Side-chain changes in a minibinder against a Bacillus peptide ABC transporter ATP-binding protein

An isoleucine on a target loop sat where two of the binder's helices met the surface, with both its side chain and its backbone within their reach. The target was a peptide ABC transporter ATP-binding protein from Bacillus, or possibly one domain of it. Nothing was tested at the bench, so all structures and effects on binding here are computed predictions.

Target sequence: MKQKVQYDYLFEDELSKNVINDLGGQFKLIFDDFDKNGYLTIYQNKKELEMFLGNHVTTTELANEFTSDYFSTNKNYKVTYKSKPSLFNYERPRTVTKVKKGLFLVKQNDLILEFKYVPEIDGFRISEITYLK

Starting binder: MRRIIRIIREIIRILIENRDRKLSEEDRAELHSLNFRLFRAAIRAADEAKERGDYELAAFLLGLLAATSELVKEALRRAQQ

Backbone model:
Amino acid sequence: MKQKVQYDYLFEDELSKNVINDLGGQFKLIFDDFDKNGYLTIYQNKKELEMFLGNHVTTTELANEFTSDYFSTNKNYKVTYKSKPSLFNYERPRTVTKVKKGLFLVKQNDLILEFKYVPEIDGFRISEITYLK
Amino acid sequence: MRRIIRIIREIIRILIENRDRKLSEEDRAELHSLNFRLFRAAIRAADEAKERGDYELAAFLLGLLAATSELVKEALRRAQQ
Repeated sequence: MKQKVQYDYLFEDELSKNVINDLGGQFKLIFDDFDKNGYLTIYQNKKELEMFLGNHVTTTELANEFTSDYFSTNKNYKVTYKSKPSLFNYERPRTVTKVKKGLFLVKQNDLILEFKYVPEIDGFRISEITYLK
Repeated sequence: MRRIIRIIREIIRILIENRDRKLSEEDRAELHSLNFRLFRAAIRAADEAKERGDYELAAFLLGLLAATSELVKEALRRAQQ
């Protein structure tokens, strides 16, 4: 069998299961790292979380919007959430719809994640999150 | 497997190099990045193992991910005052 290194970000017209799980799964992992008082324990401030998301998971614009909408930094630099959104669960089924080349919607329950191909990185990033409730 | 081991070795290197001091902003960003890359590699490998019925390997890979991730998290928490 010919071994082929599959770069999940190379196919503008195909959104792989791996990309969906890798990127979508990060949101659940963020909210799994709260202590009993509702503080994130591995991010020093909201900007650090925003930079991680924008560098690896989302578009820069969504990273800013998501952290602004759901997180705040208290006076002691602790990061806490304002409200907990619906979270993608990579272990559960979802529906993938291609809107057009380089643009896909991934629906799970009342959550829709938009995946957009970003030419600068030759790969996908989550570009929008929509909650149907 | 070789990619997973390389990522873990790099994580361990950073943890050892910084065992006696706070992580720099750059090292923190690198640890977050490496932990993300480890997550991707391990989940993919575990899924592939499950696909061929090798549930023991899949459990091992997920356990390795969890253990390494806890080391990273401990280091990141230590820099938080």

In the starting model, R28 and H32 of binder helix 2 and K73 and L76 of helix 3 surrounded that isoleucine, target I42. Helix 2 ran on past target F52 and H56 toward Y90, D22 and N18. Each step made one change to the baseline, meaning the best design up to that point.

Step 1, R28->I in helix 2, was predicted to be very harmful. The arginine had hydrogen-bonded to target Q44 and the backbone of I42, and formed a salt bridge with E48. With isoleucine, the binder could not be placed confidently. A short hydrocarbon side chain offers neither charge nor hydrogen-bond donors, which probably explained the loss. R28 stayed.

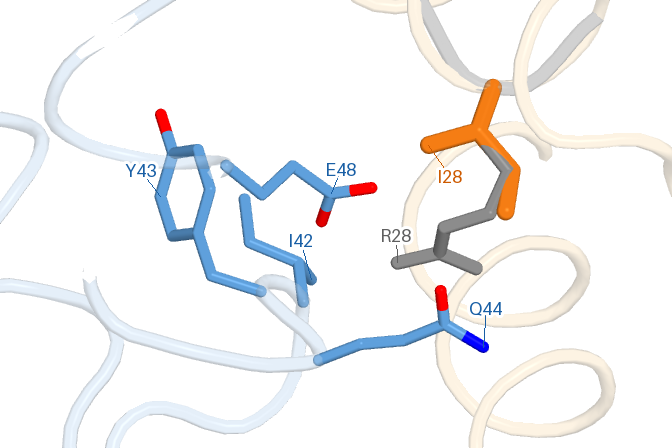
R28->I laid onto the earlier design's pose, with the old side chain gray, the new one orange, and target I42, Y43, Q44 and E48 blue. Only one of the repeated predictions is pictured each time, with dashes for its possible hydrogen bonds; the discussion ignores those that don't recur across predictions.

Step 2 made the change H32->I, one turn along the helix, and gave a large predicted loss. Histidine had nestled among target I42, Y43, E48 and F52 while hydrogen-bonding to the I42 backbone. The variant had no reliable pose. Isoleucine could supply hydrophobic surface, but would presumably leave that backbone group without a partner.

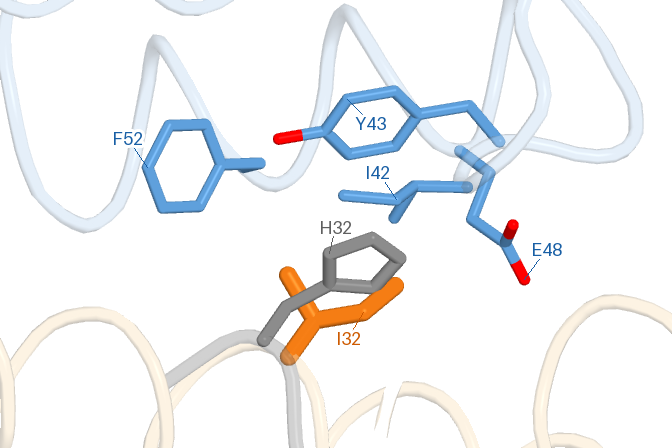
H32->I with target I42, Y43, E48 and F52.

In step 3, H32->Y was expected to hurt badly. The histidine's fit against the target loop gave way to an uncertain placement of the whole binder. Tyrosine is also aromatic and can hydrogen-bond, but its ring is larger and its polar group lies farther out, perhaps too far for the backbone of target I42.

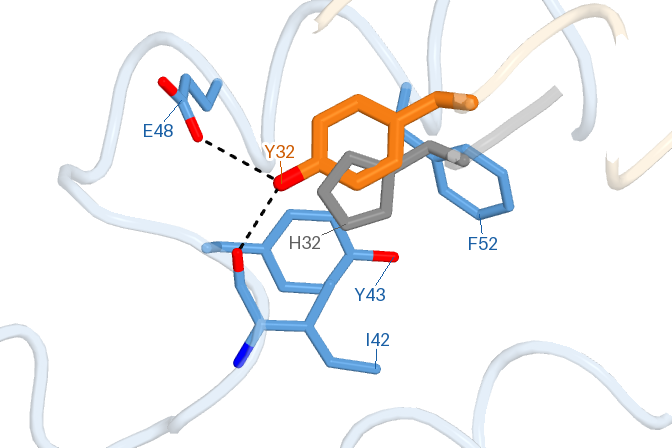
H32->Y beside target I42, Y43, E48 and F52.

H32->Q, in step 4, also brought a large predicted loss. Glutamine can sometimes mimic a histidine ring nitrogen, yet no trustworthy complex emerged. A hydrogen-bond donor alone seemed insufficient, and the flexible chain may have been a poor substitute for a flat ring beside target Y43 and F52. The baseline kept H32.

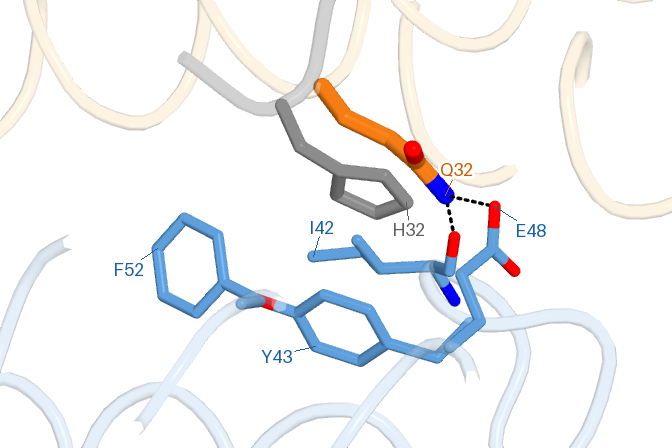
H32->Q among target I42, Y43, E48 and F52.

Step 5 introduced K73->W in helix 3, a change predicted to be strongly harmful. Lysine had rested against target I42 without forming a salt bridge, probably using the hydrocarbon part of its chain. Tryptophan left the binding mode unresolved, suggesting that a broad, rigid ring could not fit where the slender chain had lain. It was dropped.

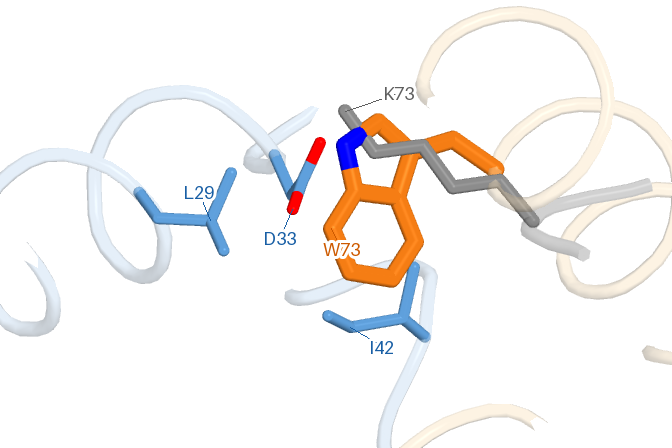
K73->W with target L29, D33 and I42.

Step 6 introduced Q80->N near the end of helix 3, a change predicted to be helpful. Glutamine had only grazed target L40 through Y43, along with target Y77. Asparagine formed hydrogen bonds to the backbone of target T41 and Y43. The amide group was the same, so a chain shorter by one methylene apparently held it at a better distance from the loop. N80 entered the baseline.

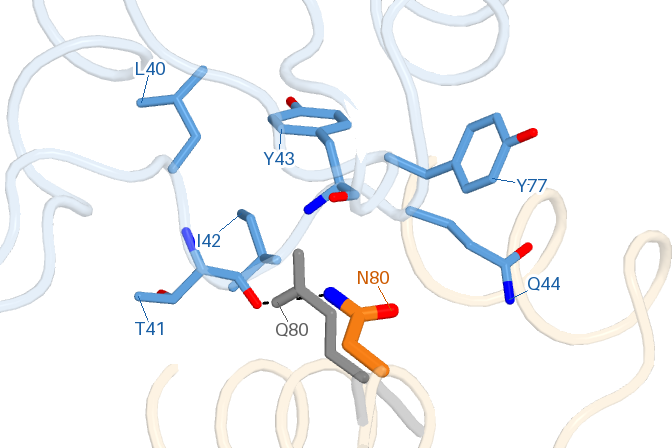
Q80->N with target L40, T41, I42, Y43, Q44 and Y77.

In step 7, F36->L in the middle of helix 2 gave a predicted loss. Leucine touched target Q26, F52 and H56, just as phenylalanine had, so the contact partners did not explain the difference. The larger, flatter ring may have covered this partly aromatic patch more fully. F36 was retained.

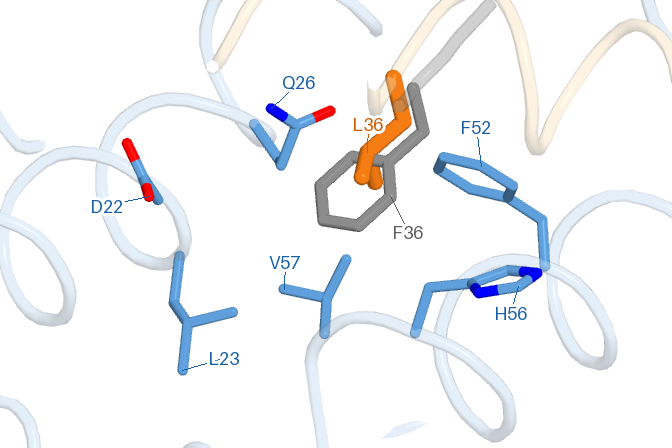
F36->L with target D22, L23, Q26, F52, H56 and V57.

L76->S, made in helix 3 at step 8, was expected to hurt severely. Leucine had lain against target I42, and with serine the model found no dependable arrangement of the two proteins. A small hydroxyl-bearing side chain would likely leave a gap where two hydrophobic residues had met. The change was set aside.

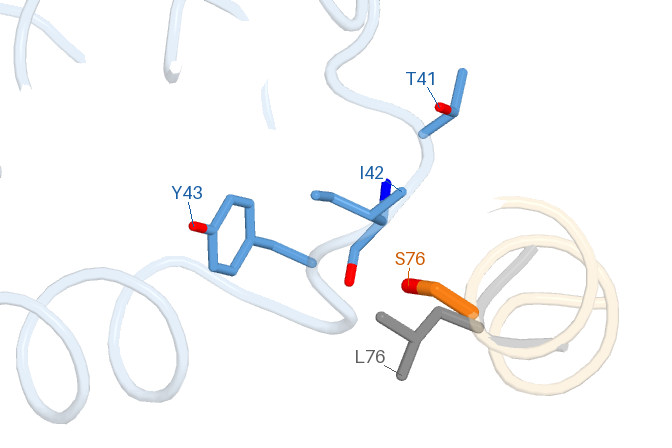
L76->S laid onto the earlier design's pose, with target T41, I42 and Y43.

Step 9, N80->D, was predicted to be harmful. The hydrogen bonds to the backbone of target T41 and Y43 disappeared, and aspartate made no lasting contact in their place. It has nearly the shape of asparagine but cannot donate a hydrogen bond when charged, so it was probably a poor partner for backbone carbonyls. N80 remained.

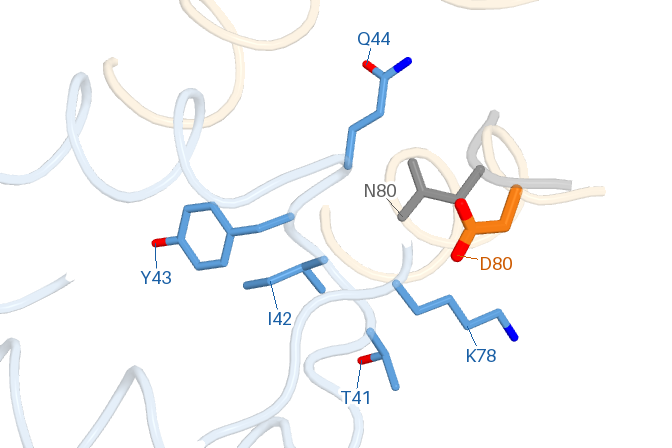
N80->D with target T41, I42, Y43, Q44 and K78.

Step 10 tried L76->M and returned a large predicted loss. Methionine still touched target I42, and binder F39 gained contact with target Y90, but binder N80 lost its hydrogen bond to the backbone of target Y43. The longer, unbranched chain may have shifted helix 3 against the loop. Together with the serine result, this suggested that leucine's shape mattered as well as its hydrophobicity, and L76 stayed.

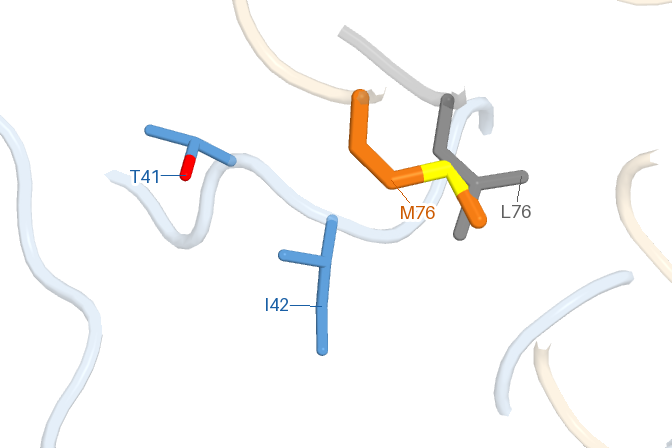
L76->M beside target T41 and I42.

With H32->N, step 11 was predicted to be very harmful. In this baseline, histidine hydrogen-bonded to target E48 as well as the I42 backbone, whereas the asparagine variant had no convincing pose. Hydrophobic, larger aromatic and amide replacements had all fared badly, consistent with a site that needed a compact ring and polar atoms together. H32 was kept.

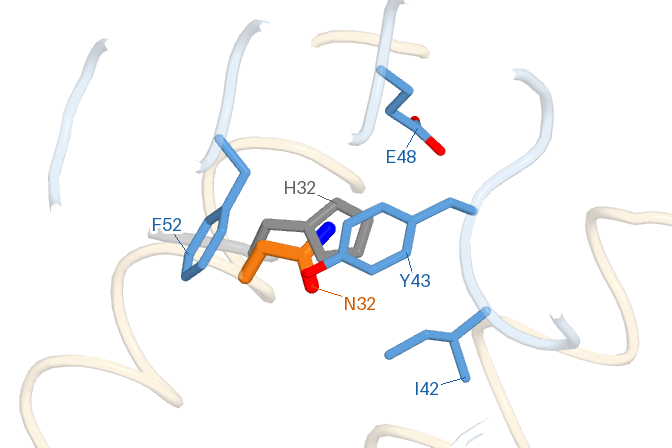
H32->N with target I42, Y43, E48 and F52.

With R37->F in helix 2, step 12 gave a predicted gain. Arginine had made no persistent contact with the target. Phenylalanine settled against target H56, and binder S33, a turn away, gained a hydrogen bond to the same histidine. The new ring may have both covered H56 and steadied it for the serine. F37 was carried forward.

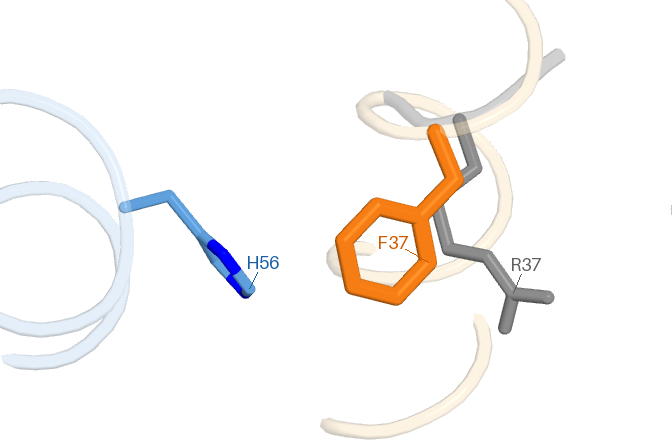
R37->F beside target H56.

Step 13, R28->Y, was expected to hurt greatly. Arginine had lain along target Q44, paired with E48 and bonded to the I42 backbone, while tyrosine left the binder's position in doubt. As with isoleucine, the positive charge was gone, and a hydroxyl on a stiff ring apparently could not stand in for the guanidinium group. The baseline was unchanged.

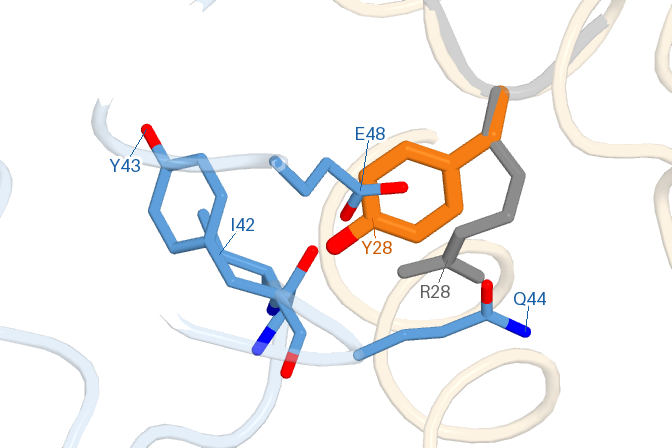
R28->Y laid onto the earlier design's pose, with target I42, Y43, Q44 and E48.

Step 14, I43->R farther along helix 2, was expected to help. Isoleucine had only brushed target Y90. Arginine lay against target N21 and Y90, hydrogen-bonded to the backbone of N18 and formed a salt bridge with D22, while binder F39 gained contact with target G25. A polar side chain plausibly suited this largely polar surface better. R43 joined the baseline.

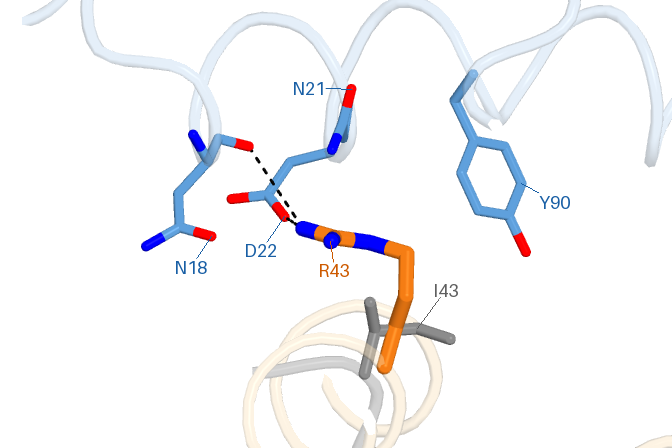
I43->R with target N18, N21, D22 and Y90.

In step 15, R43->N was predicted to be harmless, leaving the design about level with the baseline. Asparagine held none of the arginine's contacts, and binder F39 lost touch with target G25, but binder R44 gained a hydrogen bond to target N18. That may have compensated. It was also possible that the previous gain owed as much to removing isoleucine as to arginine's own contacts. R43 stayed.

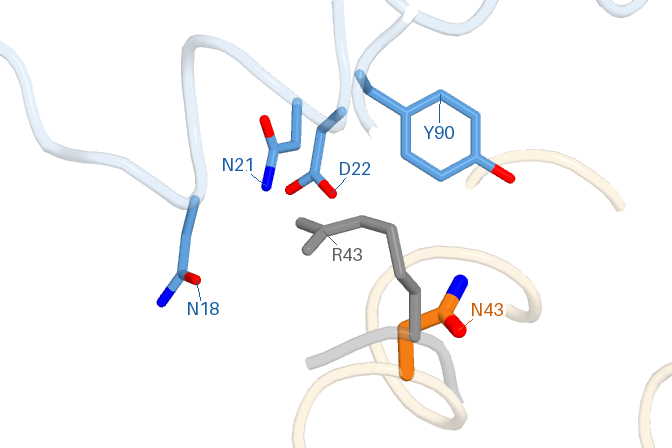
R43->N near target N18, N21, D22 and Y90.

R44->G in helix 2, at step 16, gave neither a predicted gain nor a clear loss. Glycine gave up the contact with target N18 and the salt bridge to D22. Binder F36 also parted from target L23, binder F39 from target G25, and binder R43 from the N18 backbone. However, binder R40 formed its own salt bridge with D22, so the neighbouring arginines seemed able to cover for one another. The change was not adopted.

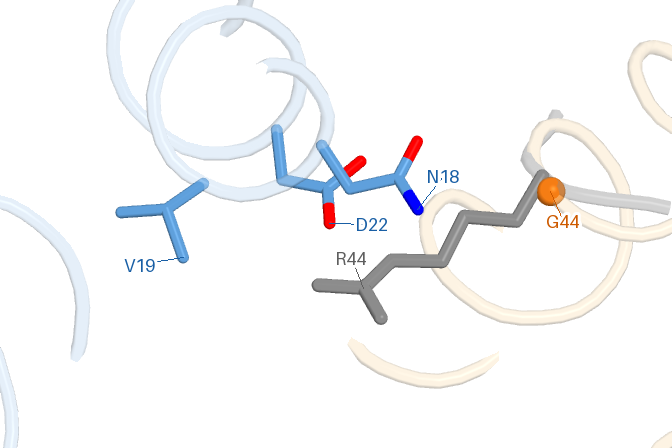
R44->G with target N18, V19 and D22.

Step 17 placed E51->Y at the far end of helix 2 and was predicted to be harmless, with no clear benefit. Glutamate's salt bridge to target K17 was lost, and tyrosine found no stable partner. A charge pair at the rim of an interface competes with water and often contributes little, as may have been the case here. E51 remained.

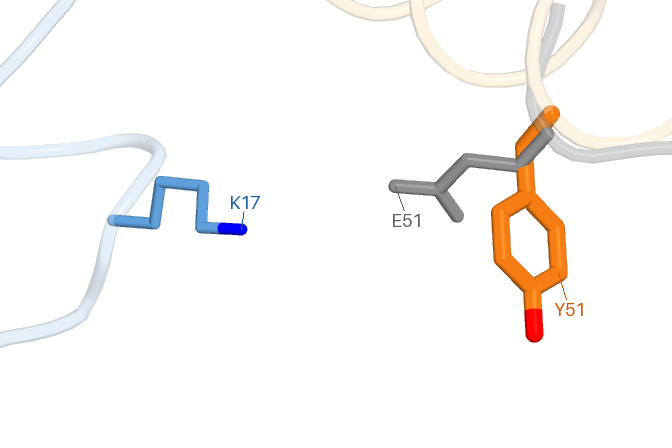
E51->Y beside target K17.

Step 18, R43->P, produced a predicted loss. The arginine's contacts with target N18, N21, D22 and Y90 vanished, and binder F39 came away from target D22, G25 and Y90. New links from binder R28 to target Q44 and binder R40 to target D22 did not make up for this. Since asparagine had shed the arginine's contacts at no evident cost, the likelier cause was proline distorting helix 2 and displacing F39, a turn earlier. R43 was kept.

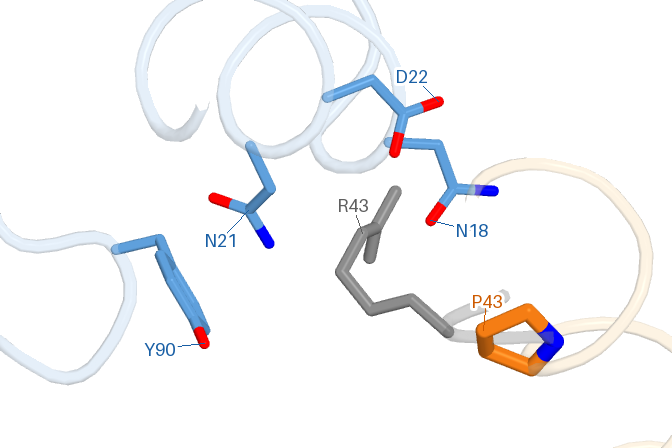
R43->P with target N18, N21, D22 and Y90.

The best design overall was the baseline set in step 14, carrying Q80->N, R37->F and I43->R. It represented a large predicted gain over the start, and its interface was modelled with confidence.

Final binder: MRRIIRIIREIIRILIENRDRKLSEEDRAELHSLNFFLFRAARRAADEAKERGDYELAAFLLGLLAATSELVKEALRRANQ

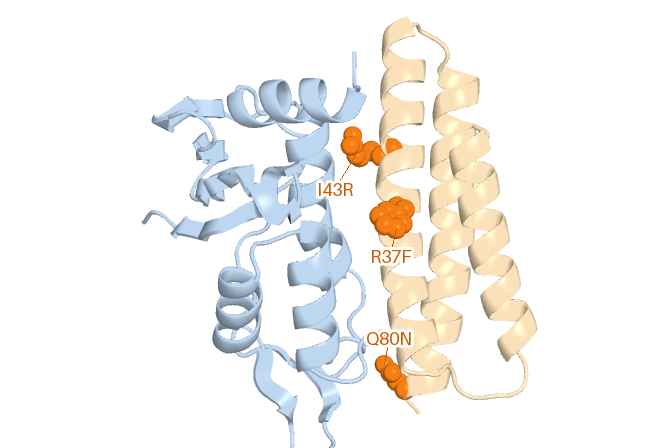
The whole final complex, with the target pale blue, the binder pale orange and the side chains that differ from the start as orange spheres.

Above all, the predictions favored a close fit around the target loop bearing I42. On the binder, that meant arginine at 28 and histidine at 32 to engage the loop backbone and target E48, leucine at 76 and a slender lysine at 73 against I42, and the short neutral amide of asparagine at 80 for the backbone of target T41 and Y43. Beside the loop, they favored phenylalanine at binder position 36 against target F52 and H56, and another at 37 against H56. Toward target N18 and D22 they were more permissive: arginine or asparagine served at binder position 43, and binder R44 and E51 could each be replaced with little predicted effect. The changes to avoid, by these predictions, were losing the charge at 28 or the histidine ring at 32, shrinking the side chain at 36, adding bulk at 73, reshaping the leucine at 76, placing an acid at 80, and putting proline within helix 2.